# Substitutions in a minibinder against a Brevibacterium McjB-domain protein

A phenylalanine on a loop, next to a proline and near a leucine, was the most distinctive residue of the target site. The site also took in largely nonpolar strands and a helical region bordered by arginines. The target was the microcin J25-processing protein McjB C-terminal domain-containing protein from Brevibacterium, possibly a single domain of it.

Target sequence: MVVPRPSFNGGIIRRVRTLVTIGSAKLLATRRPATIEKILRRVAVRCRPATAESSLSLRRDVEALSVTCAGEGCLPRSIAICLLSAQAGLRWPTWKTGVTLEPFRAHAWVECGDKPIGEPKDFRAGDYLVTIEIGAGRDW

Starting minibinder, 71 residues: MKHKVLKAAQEAYDLFVSSGADKEIGLEAAKLAYKEVVEEIEASGEKLSEEEIRKKAFLAIANYFIFLEFQ

Predicted structure:
């Protein structure tokens, strides 16, 4: 079952900030994976872990304002969630990329406390061979 | 060193495609991953075992699959 795209419920300043950050995430997503990893690790090093509730709220904001991020754009979506989280209070959900092999799947997502955020109920993070994992650099 | 990276990239490509990955995206991913891994090894000056090269190539191709498909 496909979940409908959420509505954006913030004011104009928050909408503009979110759109700018989505644009930045889309630009970053066009760079080499090593460049993406390096930049995200530098931001994450200053951050403490994010909460599942805040991360889900940010994911919904991103999906509300970007058709790509609501659909097949998991890479810019996941980056945008992390960048917005860092902006909102130096918080960071764990950013992950990975693949499965039977069948082949590729995905990018975020987790809080080993829980994937906003993925379908049948998503099994444990099936993935994680290729990049970037957690918060500071503990609580 | 380059020949070991190429072999590793080919092995990873074959594994992903046999698992159902798209061939066209996979060929581009393998080409980009090969160049990236060679550049990283040459820039670092590290001597990597054959297994370390294989792992590095596998991860690079997987990441390029993700990044080419989901930009």

All structures were computed, and each outcome reflects a prediction about the interface, not a measured affinity. The binder met the target mainly through helix 3, helix 1 and the loop after helix 1. Each round modified the current lead, which at first was the starting design.

1. Binder Ala21, in the loop, was changed to Leu, and Tyr64, in helix 3, to Ala. They had touched target Phe104 and Pro33, respectively. The variant was a poorer predicted binder and was set aside. It could not be placed reliably on the target, so no contacts were available to explain the loss or assign it to either substitution.

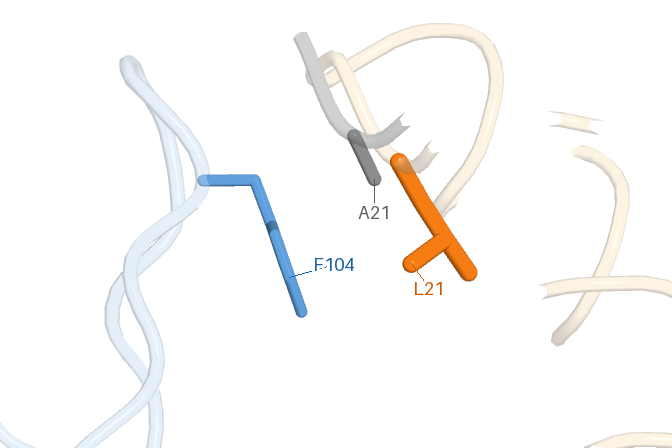
Binder Ala21 to Leu beside target Phe104, with the old side chain gray, the new one orange and target residues blue. Dashes in these pictures mark polar contacts in a single prediction; the text counts only contacts that most of the models share.

2. Binder Phe65, which lay against target Phe104 from helix 3, was changed to Tyr. This was a predicted gain, and the variant became the current lead. Tyr65 kept the Phe104 contact and also reached target Ala106. The hydroxyl probably extended the side chain's reach while preserving its aromatic packing.

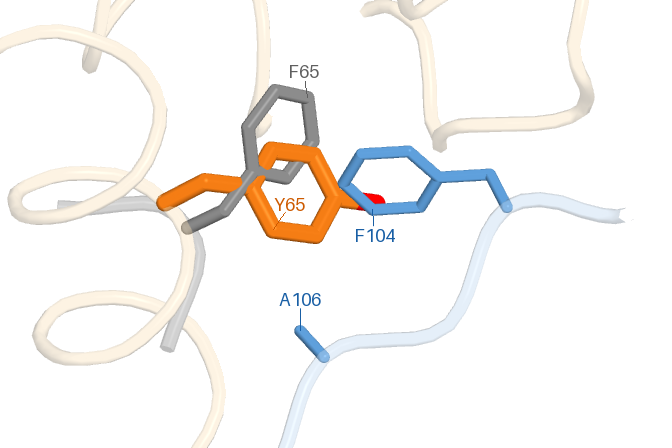
Binder Phe65 to Tyr, with target Phe104 and Ala106.

3. Binder Ala21, the loop residue resting on target Phe104, was changed to Val. A large predicted loss followed, and Ala was retained. Val21 still touched Phe104, so the contacts alone did not explain the result. A side chain that branches close to the backbone may have crowded the ring or strained the loop.

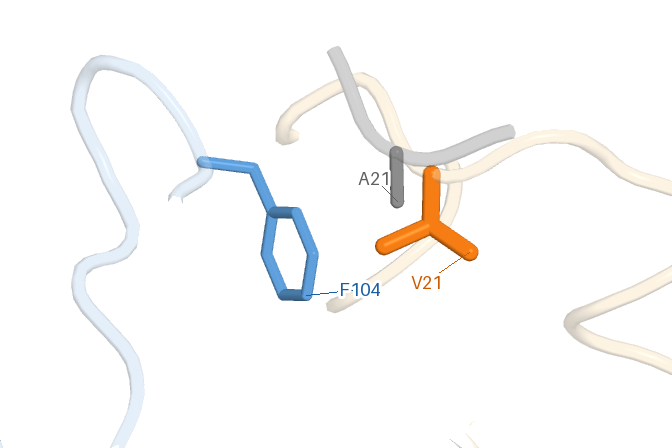
Binder Ala21 to Val, with target Phe104.

4. In binder helix 3, Phe58 was changed to Met and Asn63 to Gly. Phe58 had contacted target Leu101 and Leu129, while Asn63 had hydrogen-bonded to Thr131 and touched Ile132. The pair was predicted to be strongly deleterious and was dropped. No dependable bound arrangement emerged. Glycine removes the amide and tends to weaken helices, and methionine lacks a flat packing face, so either could have contributed.

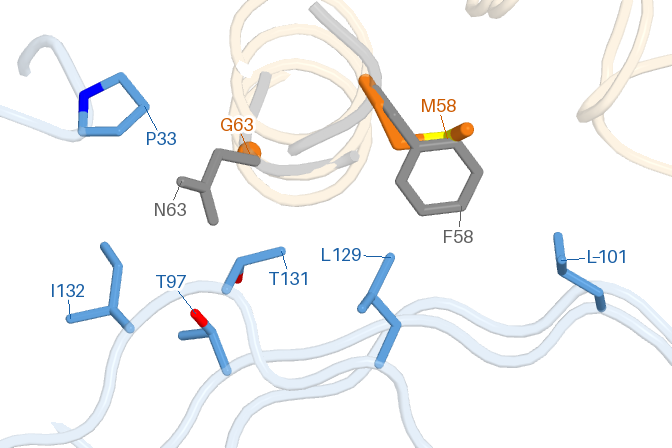
Binder Asn63 to Gly and Phe58 to Met, with target Leu101, Leu129, Thr131 and Ile132.

5. This round combined binder Ala21 to Leu with Asn63 to Met. Ala21 had met target Phe104, and Asn63 had engaged Thr131 and Ile132. The result was a much poorer predicted binder, leaving the current lead in place. Leu21 still met Phe104 and Met63 touched Pro33 and Ile132, but the Thr131 hydrogen bond was gone, and binder Leu15 lost target Leu101. Loop crowding and the missing polar contact were both plausible causes.

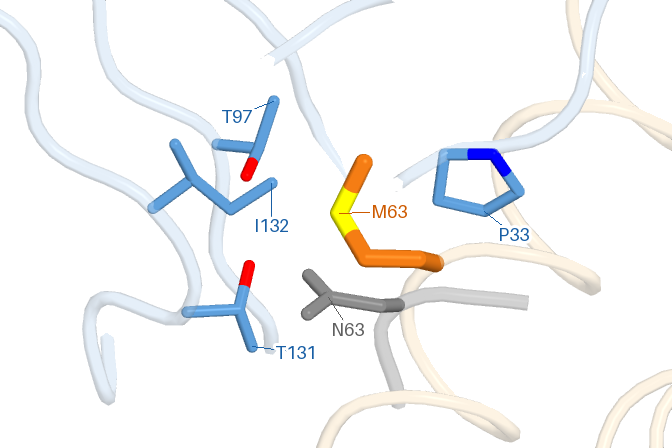
Binder Asn63 to Met, with target Pro33, Thr97, Thr131 and Ile132.

6. Binder Ile66, in helix 3, was changed to Asn. It had covered the target strand residues Thr97, Gly98, Val99 and Ala106. The predicted loss was large, and Ile stayed. The variant had no trustworthy placement on the target. An amide, which is costly to remove from water, was probably a poor match for this mostly nonpolar patch.

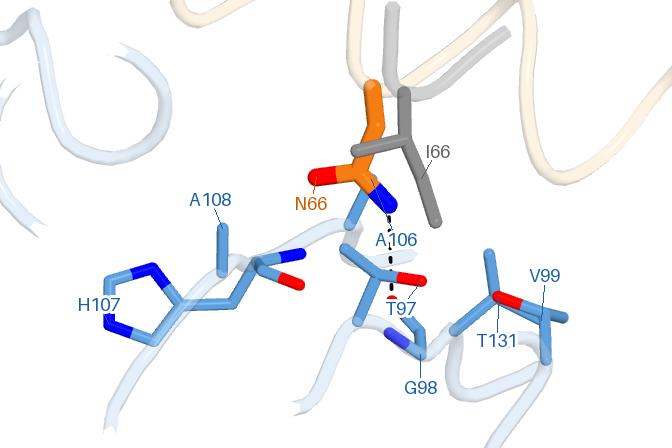
Binder Ile66 to Asn, with target residues including Thr97, Gly98, Val99 and Ala106.

7. Binder Ala33, a helix 2 residue without a consistent target contact, was changed to Gly. The substitution was predicted to be beneficial and joined Tyr65 in the current lead. Gly33 made no consistent contact either, so the interface offered no explanation. A small adjustment in how the binder's helices fitted together was one possibility.

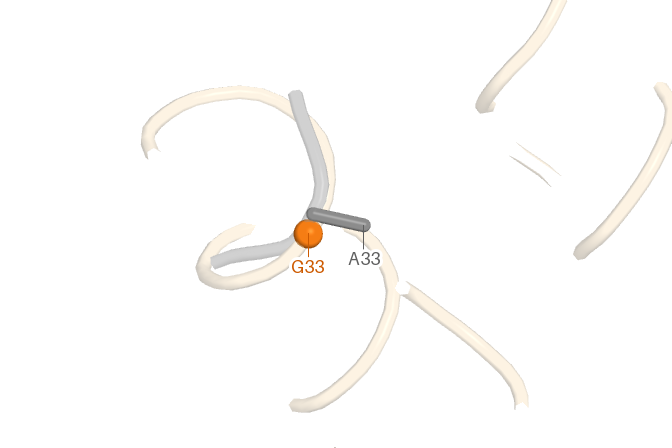
Binder Ala33 to Gly, with no target residue near enough to be drawn.

8. Binder Ser19, in helix 1, was changed to Gly, and Phe67, in helix 3, to Gln. Ser19 had touched target Leu101 and Phe104 and hydrogen-bonded to the backbone of each. Phe67 had lain against Pro33, Ile36, Leu75, Trp95 and Ile132. Together they gave a large predicted gain, and both entered the current lead. Gly19 kept only the main-chain bond to Phe104, while Gln67 still touched Leu75 and hydrogen-bonded to the backbone of target Ala29 and Thr30. Binder Phe58 also gained contact with Val99, and Asn63 a hydrogen bond to Thr97. Trading a bulky ring for an amide may have let helix 3 settle more favorably, although neither substitution was tested alone.

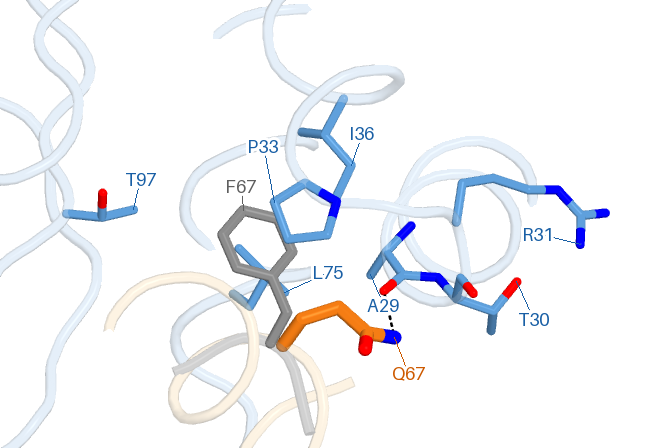
Binder Phe67 to Gln, with target residues including Ala29, Thr30, Pro33, Ile36 and Leu75.

9. Binder Ser18, in helix 1, was changed to His, and Ala21 to Tyr. Ser18 had no regular target partner, whereas Ala21 touched Phe104. The combination was predicted to be deleterious and was not kept. His18 lay against target Glu102 and hydrogen-bonded to it, and Tyr21 stayed on Phe104, but binder Phe58 lost Val99. Bulk at position 21 was a reasonable suspect given round 3, though His18 could not be excluded.

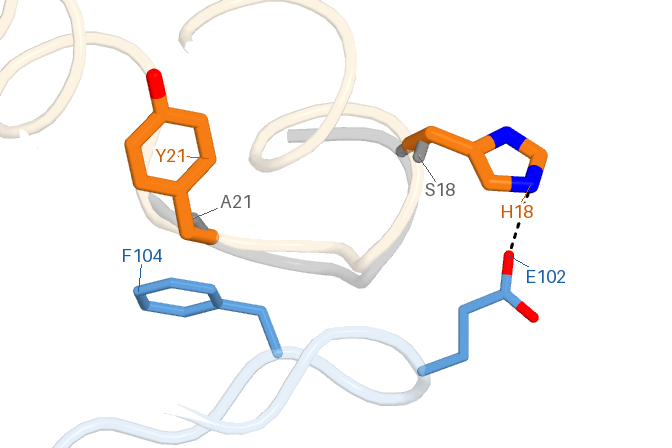
Binder Ala21 to Tyr and Ser18 to His, with target Glu102 and Phe104.

10. Binder Tyr64, which leaned on target Pro33, was changed to Phe. This was predicted to be neutral, and the current lead stood. Phe64 touched both Arg32 and Pro33, and binder Gln67 also reached Pro33. The hydroxyl apparently contributed little here.

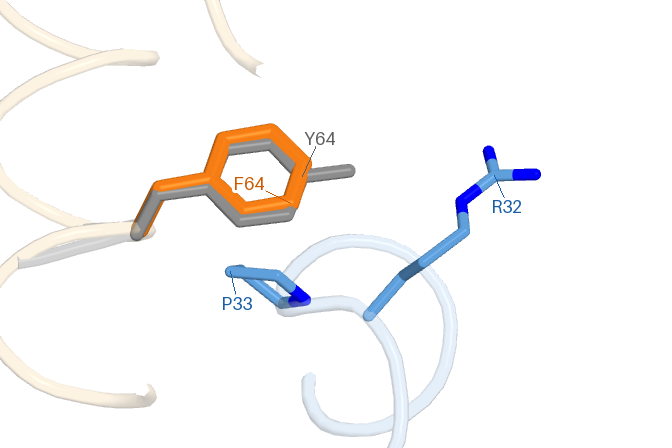
Binder Tyr64 to Phe, with target Arg32 and Pro33.

11. In binder helix 3, Asn63 was changed to Tyr and Phe70 to Leu. Asn63 had touched target Pro33 and Ile132 and hydrogen-bonded to Thr97 and Thr131, while Phe70 had contacted Cys74 and Ala106. The variant was a far poorer predicted binder and was discarded. Tyr63 met Pro33, Ile36 and Ile132 but bonded to neither threonine. Leu70 kept the old contacts, adding His107 and a main-chain hydrogen bond with Leu75. Elsewhere in the binder, Ile66 gained Ala106, Gln67 and Gln71 bonded to the backbone of Arg31 and Ala29, respectively, and Phe58 lost Val99. The added contacts may have been worth less than the threonine bonds.

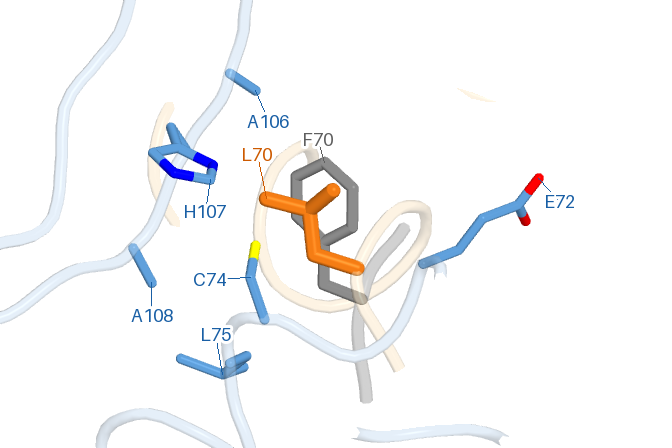
Binder Phe70 to Leu, with target residues including Cys74, Leu75, Ala106 and His107.

12. Binder Phe70 to Leu was made alone, replacing the ring that met target Cys74 and Ala106. Predicted binding was essentially unchanged, so Phe remained. Leu70 again touched Cys74, Ala106 and His107 and bonded to the Leu75 backbone. Binder Gln71 gained a bond to the Ala29 backbone, while Asn63 lost its bond to Thr97. Either hydrophobic residue seemed adequate at position 70, which pointed to Tyr63 as the main liability in round 11.

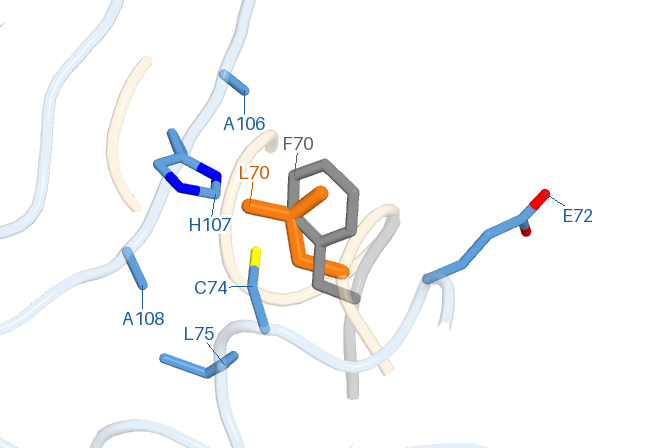
Binder Phe70 to Leu, shown among target Glu72, Cys74, Leu75, Ala106, His107 and Ala108.

13. Binder Glu36, in helix 2 and only grazing target Ala34, was changed to Gln. There was neither a predicted gain nor a loss, and Glu was kept. Gln36 had no lasting target contact, although binder Gln67 picked up Pro33. Charge at this peripheral position probably mattered little.

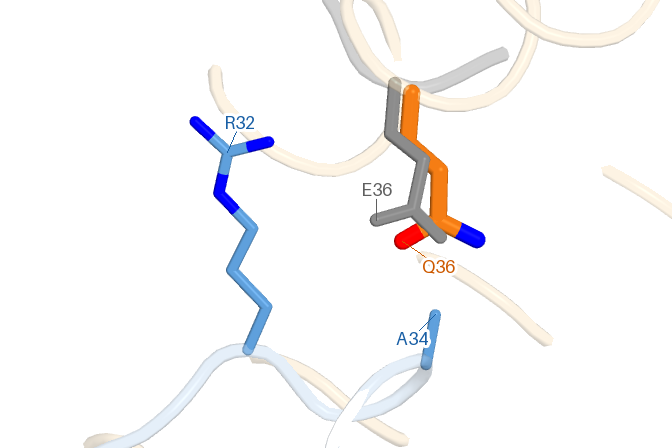
Binder Glu36 to Gln, with target Arg32 and Ala34.

14. Binder Gly19, linked to target Phe104 by a main-chain hydrogen bond, was changed to Met. The substitution was predicted to be neutral and was not adopted. Met19 preserved that bond and lay against Leu101, Glu102 and Phe104, while binder Phe58 lost Leu101. The backbone interaction, shared by Ser, Gly and Met, may have mattered more than the side chain.

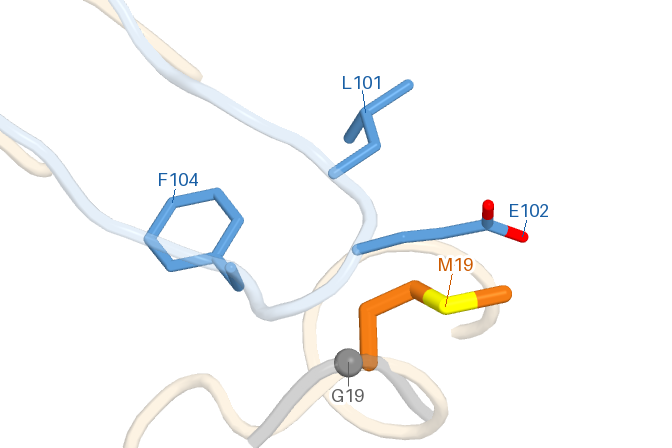
Binder Gly19 to Met, with target Leu101, Glu102 and Phe104.

15. Binder Glu39, in helix 2, was changed to Gln. It had formed a salt bridge with target Arg32 in the starting design but only brushed it in the current lead. Predicted binding held about level, and Glu stayed. Gln39 made no persistent contact, and the result suggested that this charge pair was dispensable by then.

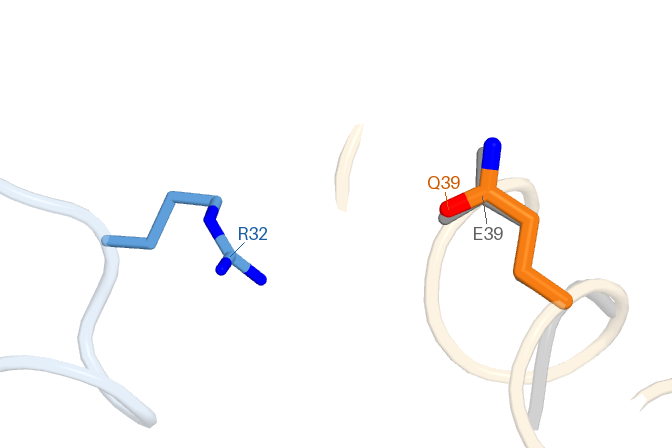
Binder Glu39 to Gln, with target Arg32.

16. Binder Ala21 was changed to Gly and Tyr64 to Asp, at the contacts with target Phe104 and Pro33, respectively. The pair was predicted to be neutral, so the current lead was retained. Gly21 only skimmed Phe104, Asp64 formed a salt bridge with target Arg32, and binder Gln67 gained Pro33. The salt bridge may have offset the lost packing, or both substitutions may have been harmless.

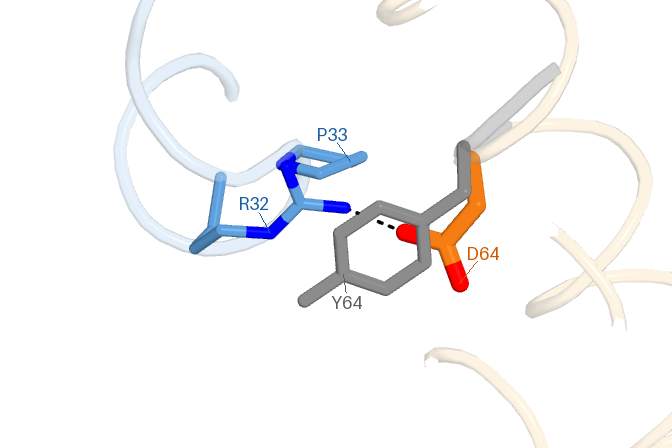
Binder Tyr64 to Asp, with target Arg32 and Pro33.

The best design overall came from round 8 and carried Ser19 to Gly, Ala33 to Gly, Phe65 to Tyr and Phe67 to Gln. It was a far better predicted binder than the start, with a confidently modelled interface.

Final sequence: MKHKVLKAAQEAYDLFVSGGADKEIGLEAAKLGYKEVVEEIEASGEKLSEEEIRKKAFLAIANYYIQLEFQ

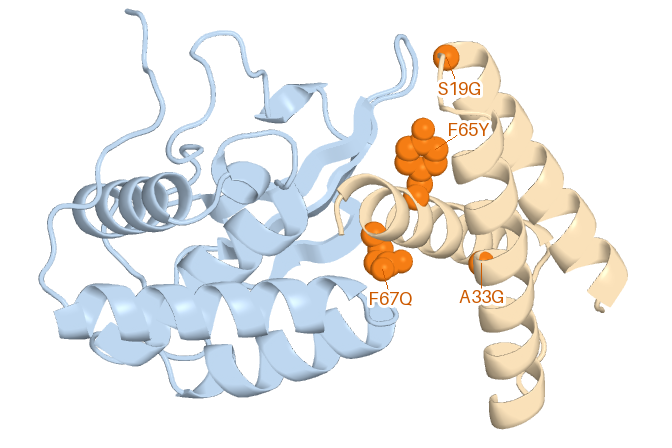
The final complex, with the target pale blue, the binder pale orange and side chains that differ from the start as orange spheres.

The predictions favored a hydrophobic face on binder helix 3 laid across the target strands. Ile66 covered Thr97, Gly98 and Val99, accompanied by Phe58 and the untested Leu59 and Ala62. Tyr was preferred to Phe at position 65, beside target Phe104 and Ala106, while Phe or Leu served at position 70. Amides suited places where the target offered partners: Asn63 for Thr131 and Thr97, and probably Gln67 for the backbone of Ala29 and Thr30, though that gain was shared with Gly19.

At the target's Phe104 loop, the favored design had nonpolar contacts from binder Leu15 and Phe16, both untested, a main-chain hydrogen bond from position 19, and a small residue at position 21. Binder positions 19, 36, 39 and 64 allowed some variation. The predictions argued against Asn at position 66 and Val at position 21 and, from combined substitutions only, against larger residues at 21 or replacing Asn63.